Engineer: The target is a head decoration protein from Negativicutes: MAELVNAINTFTYDNLIGSTEPAAILHNETIVSGSGKLSRGSVLGKITASGKLTLANSTKTDGSQTGNCILAEDVDATSADVVAPVYVTGTFNREALTFGGTDTAAAHEDALRNLNIYLTSIQ

The starting antibody Fv, numbered sequentially along each chain (H: heavy, L: light), is: VH: QVQLVQSGAEVKKPGASVKVSCKASGYDFLQSFFHWVRQAPGQGLEWMGRIIVQLVLPKYAPRLQDRVTMTRDTSTSTVYMELSSLRSEDTAVYYCARELLFRPMDYWGQGTTVTVSS VL: DVVMTQSPLSLPVTLGQPASISCKSSQSLVFSNGNSSLHWFQQRPGQSPRRLIYKASNRASGVPDRFSGSGSGTDFTLKISRVEAEDVGVYYCMQSVGGLGTFGQGTRLEIK

Analyst: All structures and outcomes here are computed predictions, with no experimental confirmation.

Engineer: The first trial is H:D28L + H:Q31V, in CDR-H1. H:Asp28 has no steady contact, and H:Gln31 grazes target Ala23 and Ala24. Does the binder become less sticky?

Analyst: Yes, it is predicted to be less sticky, so both changes are dropped. No reliable pose emerges. Two hydrophobic side chains may suit this edge of the interface poorly.

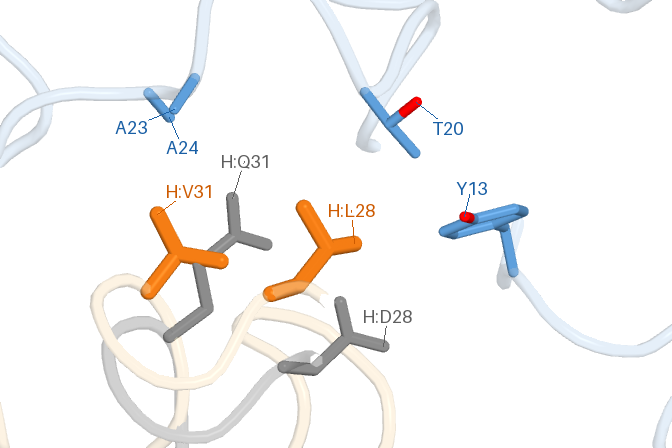
H:D28L + H:Q31V, with old side chains gray, new ones orange, and target Tyr13, Ala23 and Ala24 blue. In every panel, a dashed line is a polar contact in that particular model; the text follows the consensus of the predictions, so the two can differ.

Engineer: H:Arg50 forms a salt bridge with target Glu73, while L:Gly99 brushes target Glu73 and Asp74. Following H:R50H + L:G99R, how does the binder compare with the start?

Analyst: Predicted binding is worse, and the pose is uncertain. Histidine, shorter and mostly neutral, probably cannot keep the bridge, though the new arginine could also crowd CDR-L3.

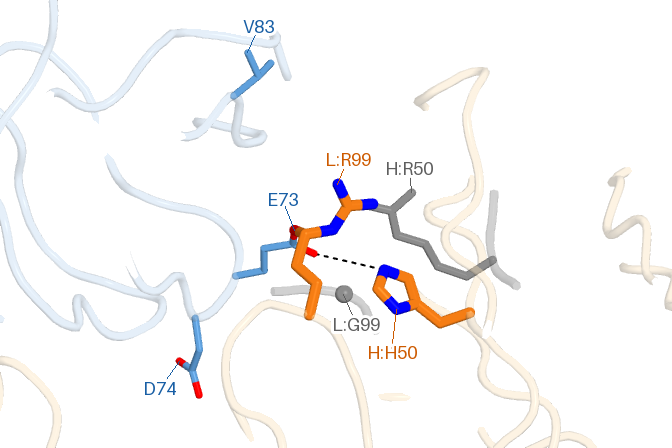
H:R50H + L:G99R with target Glu73, Asp74 and Val83.

Engineer: L:Val30 grazes target Lys37, and L:Lys55 in CDR-L2 has no consistent partner. Does L:V30Y + L:K55N make the binder stick better?

Analyst: No, modelled binding stays roughly where it was, so the start is kept. L:Tyr30 also just grazes that lysine and L:Asn55 finds no partner, which may explain the tolerance.

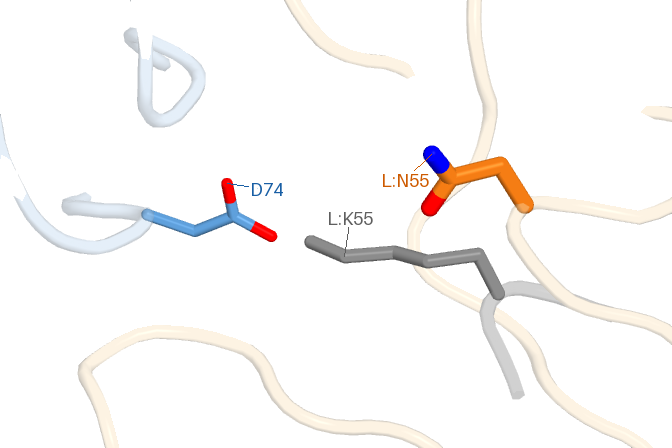
L:K55N with target Asp74.

Engineer: H:Ile52 in CDR-H2 rests on target Pro85, and H:Phe102 in CDR-H3 on target Arg40. Does H:I52F + H:F102W bind better or worse?

Analyst: Worse; predicted binding drops, with no dependable pose. Both side chains grow, so either may overfill its site.

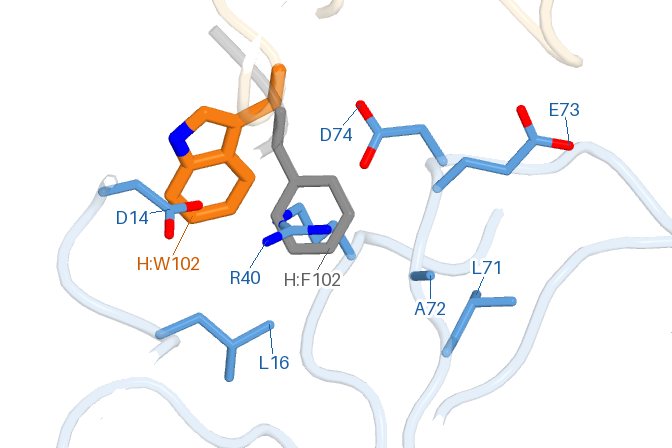
H:F102W with target Asp14, Leu16, Arg40 and Glu73.

Engineer: H:F102W + L:S37R replaces the same ring on target Arg40, plus a CDR-L1 serine that skims target Asp74. How does recognition alter?

Analyst: It is predicted to worsen. Arginine might complement the aspartate's charge, but no trustworthy pose shows that. Bulk at either position could be responsible.

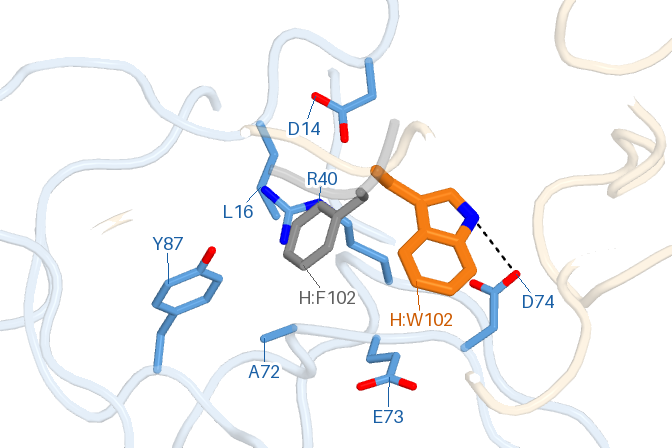
H:F102W with target Asp14, Arg40, Asp74 and Tyr87.

Engineer: H:Tyr27 lies against target Tyr13, and H:Ile52 against target Pro85. With H:Y27F + H:I52Y, does the binder become less sticky?

Analyst: Yes, far less sticky in the prediction, and its placement is unclear. Both variants with a ring replacing H:Ile52 lose, suggesting limited room, although neither isolates that change.

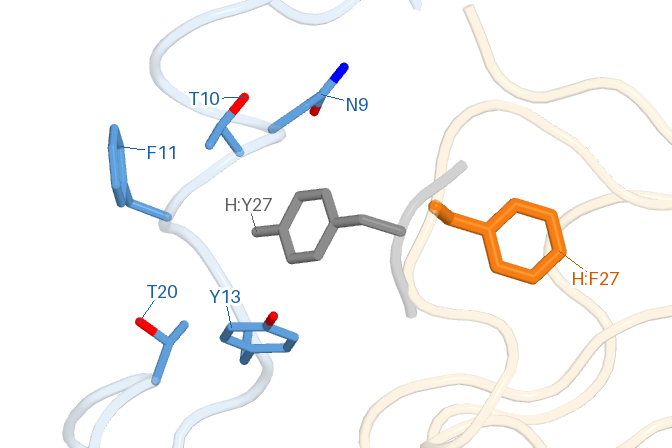
H:Y27F laid onto the earlier design's pose, with target Phe11, Tyr13 and Thr20.

Engineer: L:Phe31 spreads across target Lys37, Leu38, Ser39, Asp74 and Val75, while H:Phe102 meets target Arg40. Following H:F102W + L:F31R, how does binding compare?

Analyst: It is computed to be worse, with no settled pose, so the start remains the best design so far. Arginine probably cannot reproduce the ring's broad packing. H:Trp102 is also suspect, having lost with each companion change.

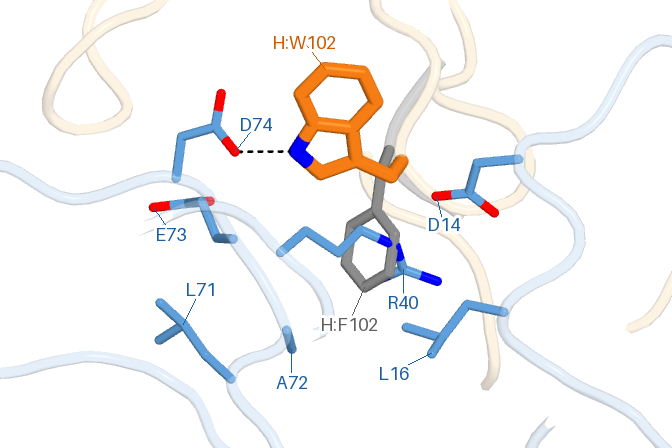
H:F102W with target Leu16, Arg40, Leu71 and Asp74.

Engineer: L:Ser32 pairs backbones with target Lys37, leans on Leu38, and hydrogen-bonds to Ser42 and the Ser39 backbone. L:Ser96 in CDR-L3 has no steady contact. Does L:S32N + L:S96E make the binder stick better?

Analyst: Yes, predicted binding improves, and both changes carry forward. L:Asn32 keeps those contacts and adds a hydrogen bond to target Ser39, while L:Glu96 has no stable partner. An amide plausibly suits this serine-rich patch, but the pose also shifts, and neither change can take sole credit.

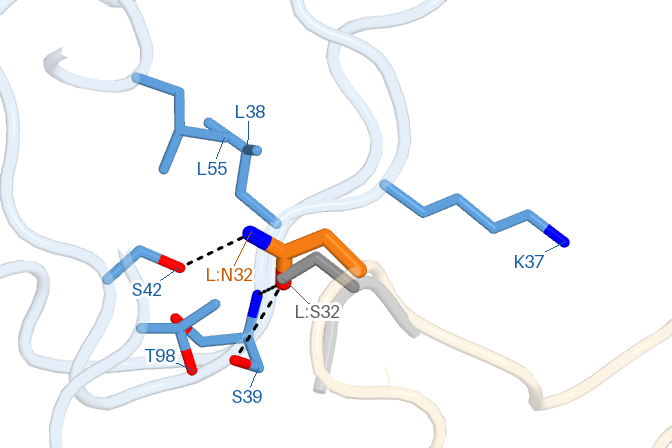
L:S32N with target Lys37, Leu38, Ser39 and Ser42.

Engineer: H:Leu55 now nestles against target Leu26, His27 and Pro85, and L:Val30 brushes target Lys37. Does H:L55F + L:V30I bind better or worse than the best design so far?

Analyst: Neither; it is predicted to be about the same and is set aside. In a shifted pose, H:Phe55 keeps target Leu26 and His27 but loses Pro85, and L:Ile30 stays marginal. The extra hydrophobic bulk seems to add little.

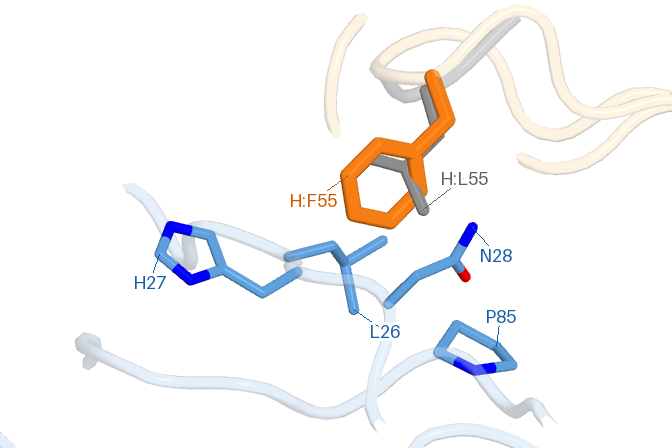
H:L55F with target Leu26, His27 and Pro85.

Engineer: H:Leu57 lightly touches target Asn28, and L:Asn32 holds the patch around target Ser39. How does H:L57T + L:N32S alter recognition?

Analyst: Modelled recognition is essentially unchanged, and neither change is kept. The pose moves, H:Thr57 loses touch, and the L:Asn33 backbone gains a hydrogen bond to target Ser39. L:Ser32 makes all the asparagine's contacts, suggesting that either small polar residue serves.

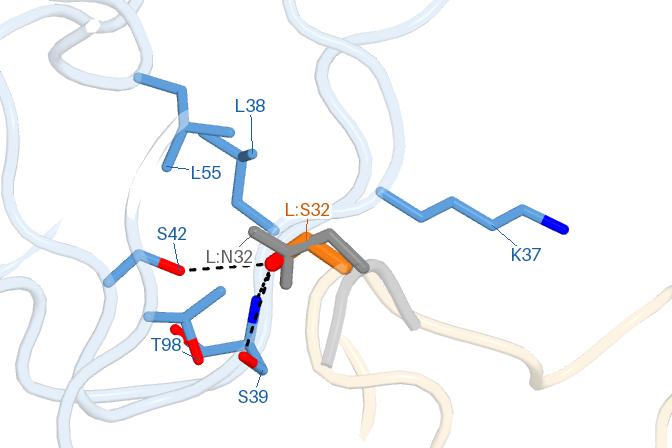
L:N32S with target Lys37, Ser39 and Ser42.

Engineer: In the best design so far, H:Tyr27 has no steady contact, and H:Glu99 in CDR-H3 forms a salt bridge with target Arg40. With H:Y27F + H:E99S, is the binder less sticky?

Analyst: No, it is predicted to be stickier, and both changes stay. Neither new residue steadily touches the target, the pose shifts, and the bridge from H:Lys59 to target Glu73 goes too. The contacts do not explain the gain. It does hint that H:I52Y drove the earlier large loss alongside H:Y27F.

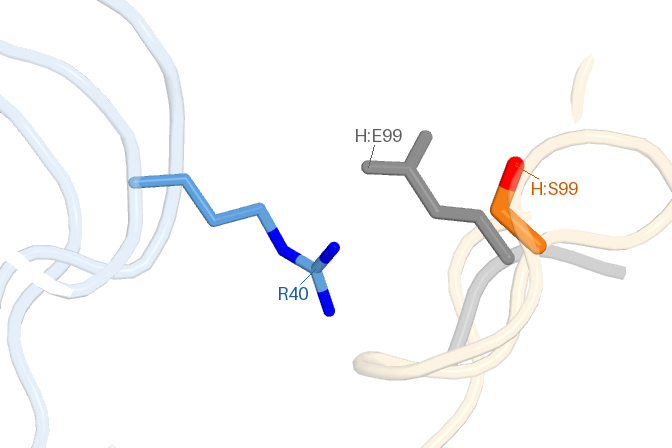
H:E99S with target Arg40.

Engineer: H:Arg103 lies on target Tyr13, and L:Asn32 bonds to target Lys37, Ser39 and Ser42. Following H:R103N + L:N32S, how does the binder compare with the best design so far?

Analyst: It is expected to bind worse and is dropped. L:Ser32 preserves the contacts, but H:Asn103 loses the tyrosine. Since that serine is tolerated in an earlier trial, shortening the arginine is the likelier cause.

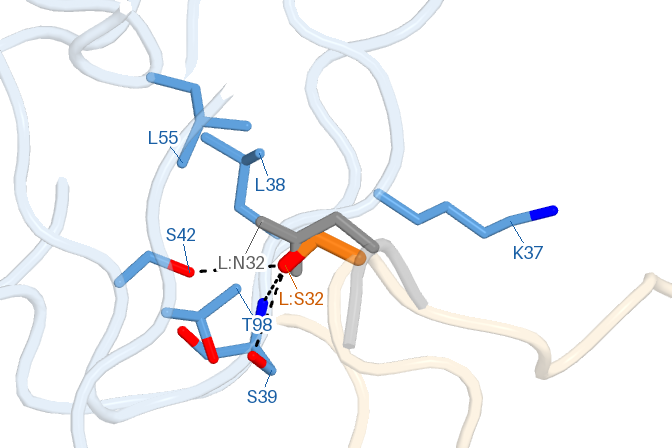
L:N32S with target Leu38, Ser39 and Ser42.

Engineer: H:Leu57 skims target Asn28, and L:Gly98 in CDR-L3 shares a backbone hydrogen bond with target Asp74. Does H:L57M + L:G98K make the binder stick better?

Analyst: No, predicted binding worsens, so neither stays. H:Met57 remains peripheral. L:Lys98 reaches target Asp76 but loses the backbone bond, a plausible cause. H:Phe33 and H:Leu101 also come away from target Leu26 and Tyr87, respectively.

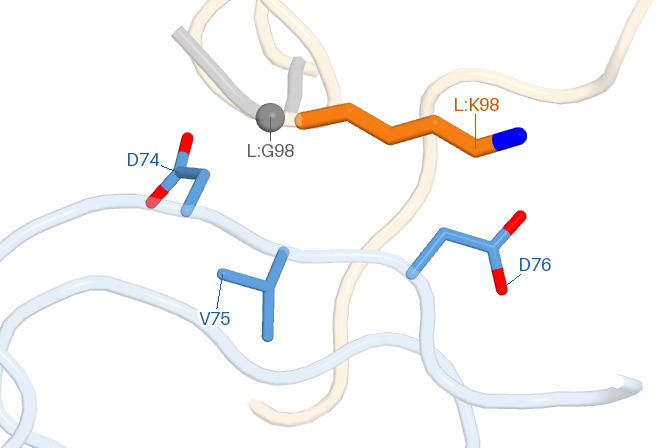
L:G98K with target Asp74, Val75 and Asp76.

Engineer: L:V30L + L:G98N replaces the valine grazing target Lys37 and the glycine bonded to target Asp74. Does it bind better or worse?

Analyst: Better; predicted binding improves, and both carry forward. L:Asn98 keeps the backbone bond, adds one to the backbone of target Asp76, and fits against Asp76 and Val82. L:Leu30 stays marginal, so asparagine seems the likelier contributor, though it is not isolated. Elsewhere, L:Val97 meets target Asp76, H:Leu101 trades target Tyr87 for Asp14, and L:Glu96 nears the like-charged target Glu73.

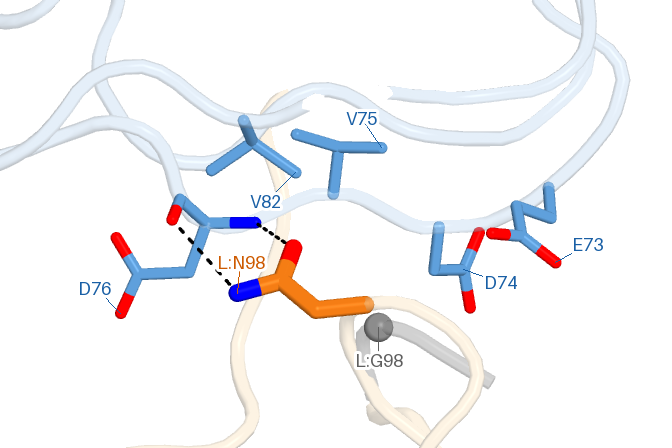
L:G98N with target Asp74, Asp76 and Val82.

Engineer: In CDR-H3, H:Arg103 rests on target Tyr13, while H:Asp106 has no regular contact. How does H:R103K + H:D106G alter recognition?

Analyst: Computed recognition is about the same, and the pair is not adopted. H:Lys103 only brushes the tyrosine, and H:Gly106 stays uninvolved. Lysine may preserve length or charge that asparagine lacks.

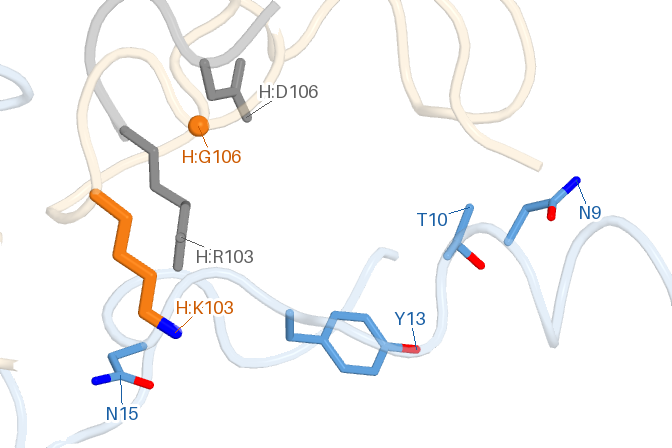
H:R103K + H:D106G with target Thr10, Tyr13 and Asn15.

Engineer: H:Leu101 sits against target Asp14 and Ile17, and H:Phe102 against target Arg40. With H:L101M + H:F102Y, does the binder become less sticky?

Analyst: No, it is predicted to be about equally sticky, and the best design so far stands. H:Met101 keeps target Ile17 and bonds through its own backbone to target Arg40, while H:Tyr102 moves to target Asp14. These exchanges may balance out.

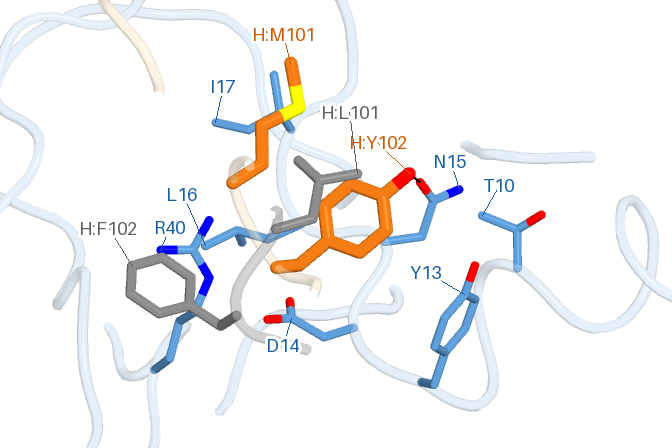
H:L101M + H:F102Y with target Asp14, Ile17 and Arg40.

Engineer: L:Ser37 hydrogen-bonds to target Asp74, and L:Asn98 engages target Asp74, Asp76 and Val82. Following L:S37H + L:N98Y, how does binding compare?

Analyst: It is predicted to be far worse. L:His37 keeps its bond and presses on target Ser39 and Asp74, but L:Tyr98 retains only packing on target Asp76. L:Lys55 loses a salt bridge to target Asp74, L:Phe31 leaves target Val75, and H:Leu101 swaps target Asp14 for Arg40, Ala72 and Tyr87. Like lysine, tyrosine may be too large for the backbone pairing, though histidine could share the blame.

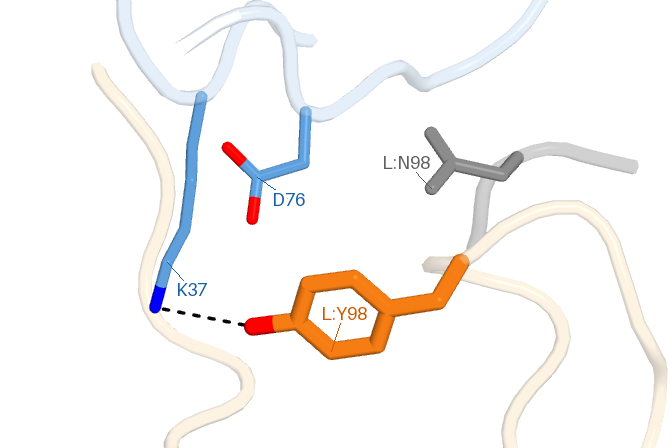
L:N98Y, with the old binder laid onto the new pose, beside target Lys37 and Asp76.

Engineer: Which design is best overall?

Analyst: The one carrying H:Y27F + H:E99S + L:V30L + L:S32N + L:S96E + L:G98N. It is predicted to bind far better than the start, with a confidently modelled interface.

Its sequence is: VH: QVQLVQSGAEVKKPGASVKVSCKASGFDFLQSFFHWVRQAPGQGLEWMGRIIVQLVLPKYAPRLQDRVTMTRDTSTSTVYMELSSLRSEDTAVYYCARSLLFRPMDYWGQGTTVTVSS VL: DVVMTQSPLSLPVTLGQPASISCKSSQSLLFNNGNSSLHWFQQRPGQSPRRLIYKASNRASGVPDRFSGSGSGTDFTLKISRVEAEDVGVYYCMQEVNGLGTFGQGTRLEIK

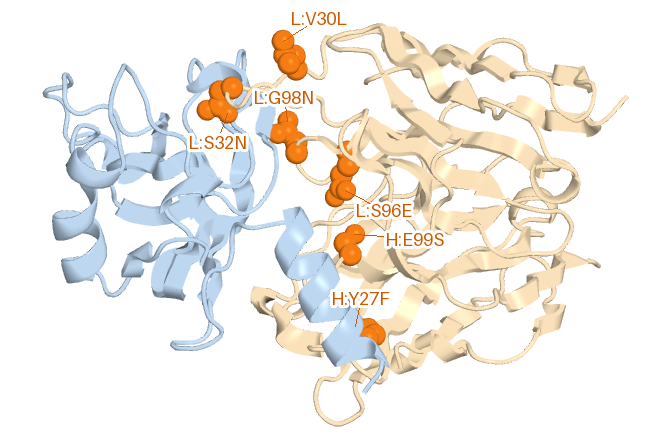
The whole final complex, target pale blue and binder pale orange, with side chains that differ from the start as orange spheres.

Engineer: What does this target want from a binder?

Analyst: The predictions favor compact hydrogen-bonding residues on the light chain: asparagine or serine at L:32 against target Lys37, Ser39 and Ser42, and L:Asn98 along the backbone of target Asp74 and Asp76. L:Phe31 spans both patches. H:Arg50 and L:Lys55 offer positive charge to target Glu73 and Asp74, respectively.

On the heavy chain, they favor hydrophobic H:Ile52 and H:Leu55 at target Pro85, with polar H:Gln54 bonding to the nearby target backbone. CDR-H3 does well with leucine or methionine at H:101 against target Ile17, phenylalanine or tyrosine at H:102, and a long basic residue at H:103 beside target Tyr13.

They disfavor variants with rings at H:52, tryptophan at H:102, large residues at L:37 or L:98, hydrophobic residues at both H:28 and H:31, or loss of H:Arg50 or L:Phe31. Because every trial pairs two changes, each preference remains an inference.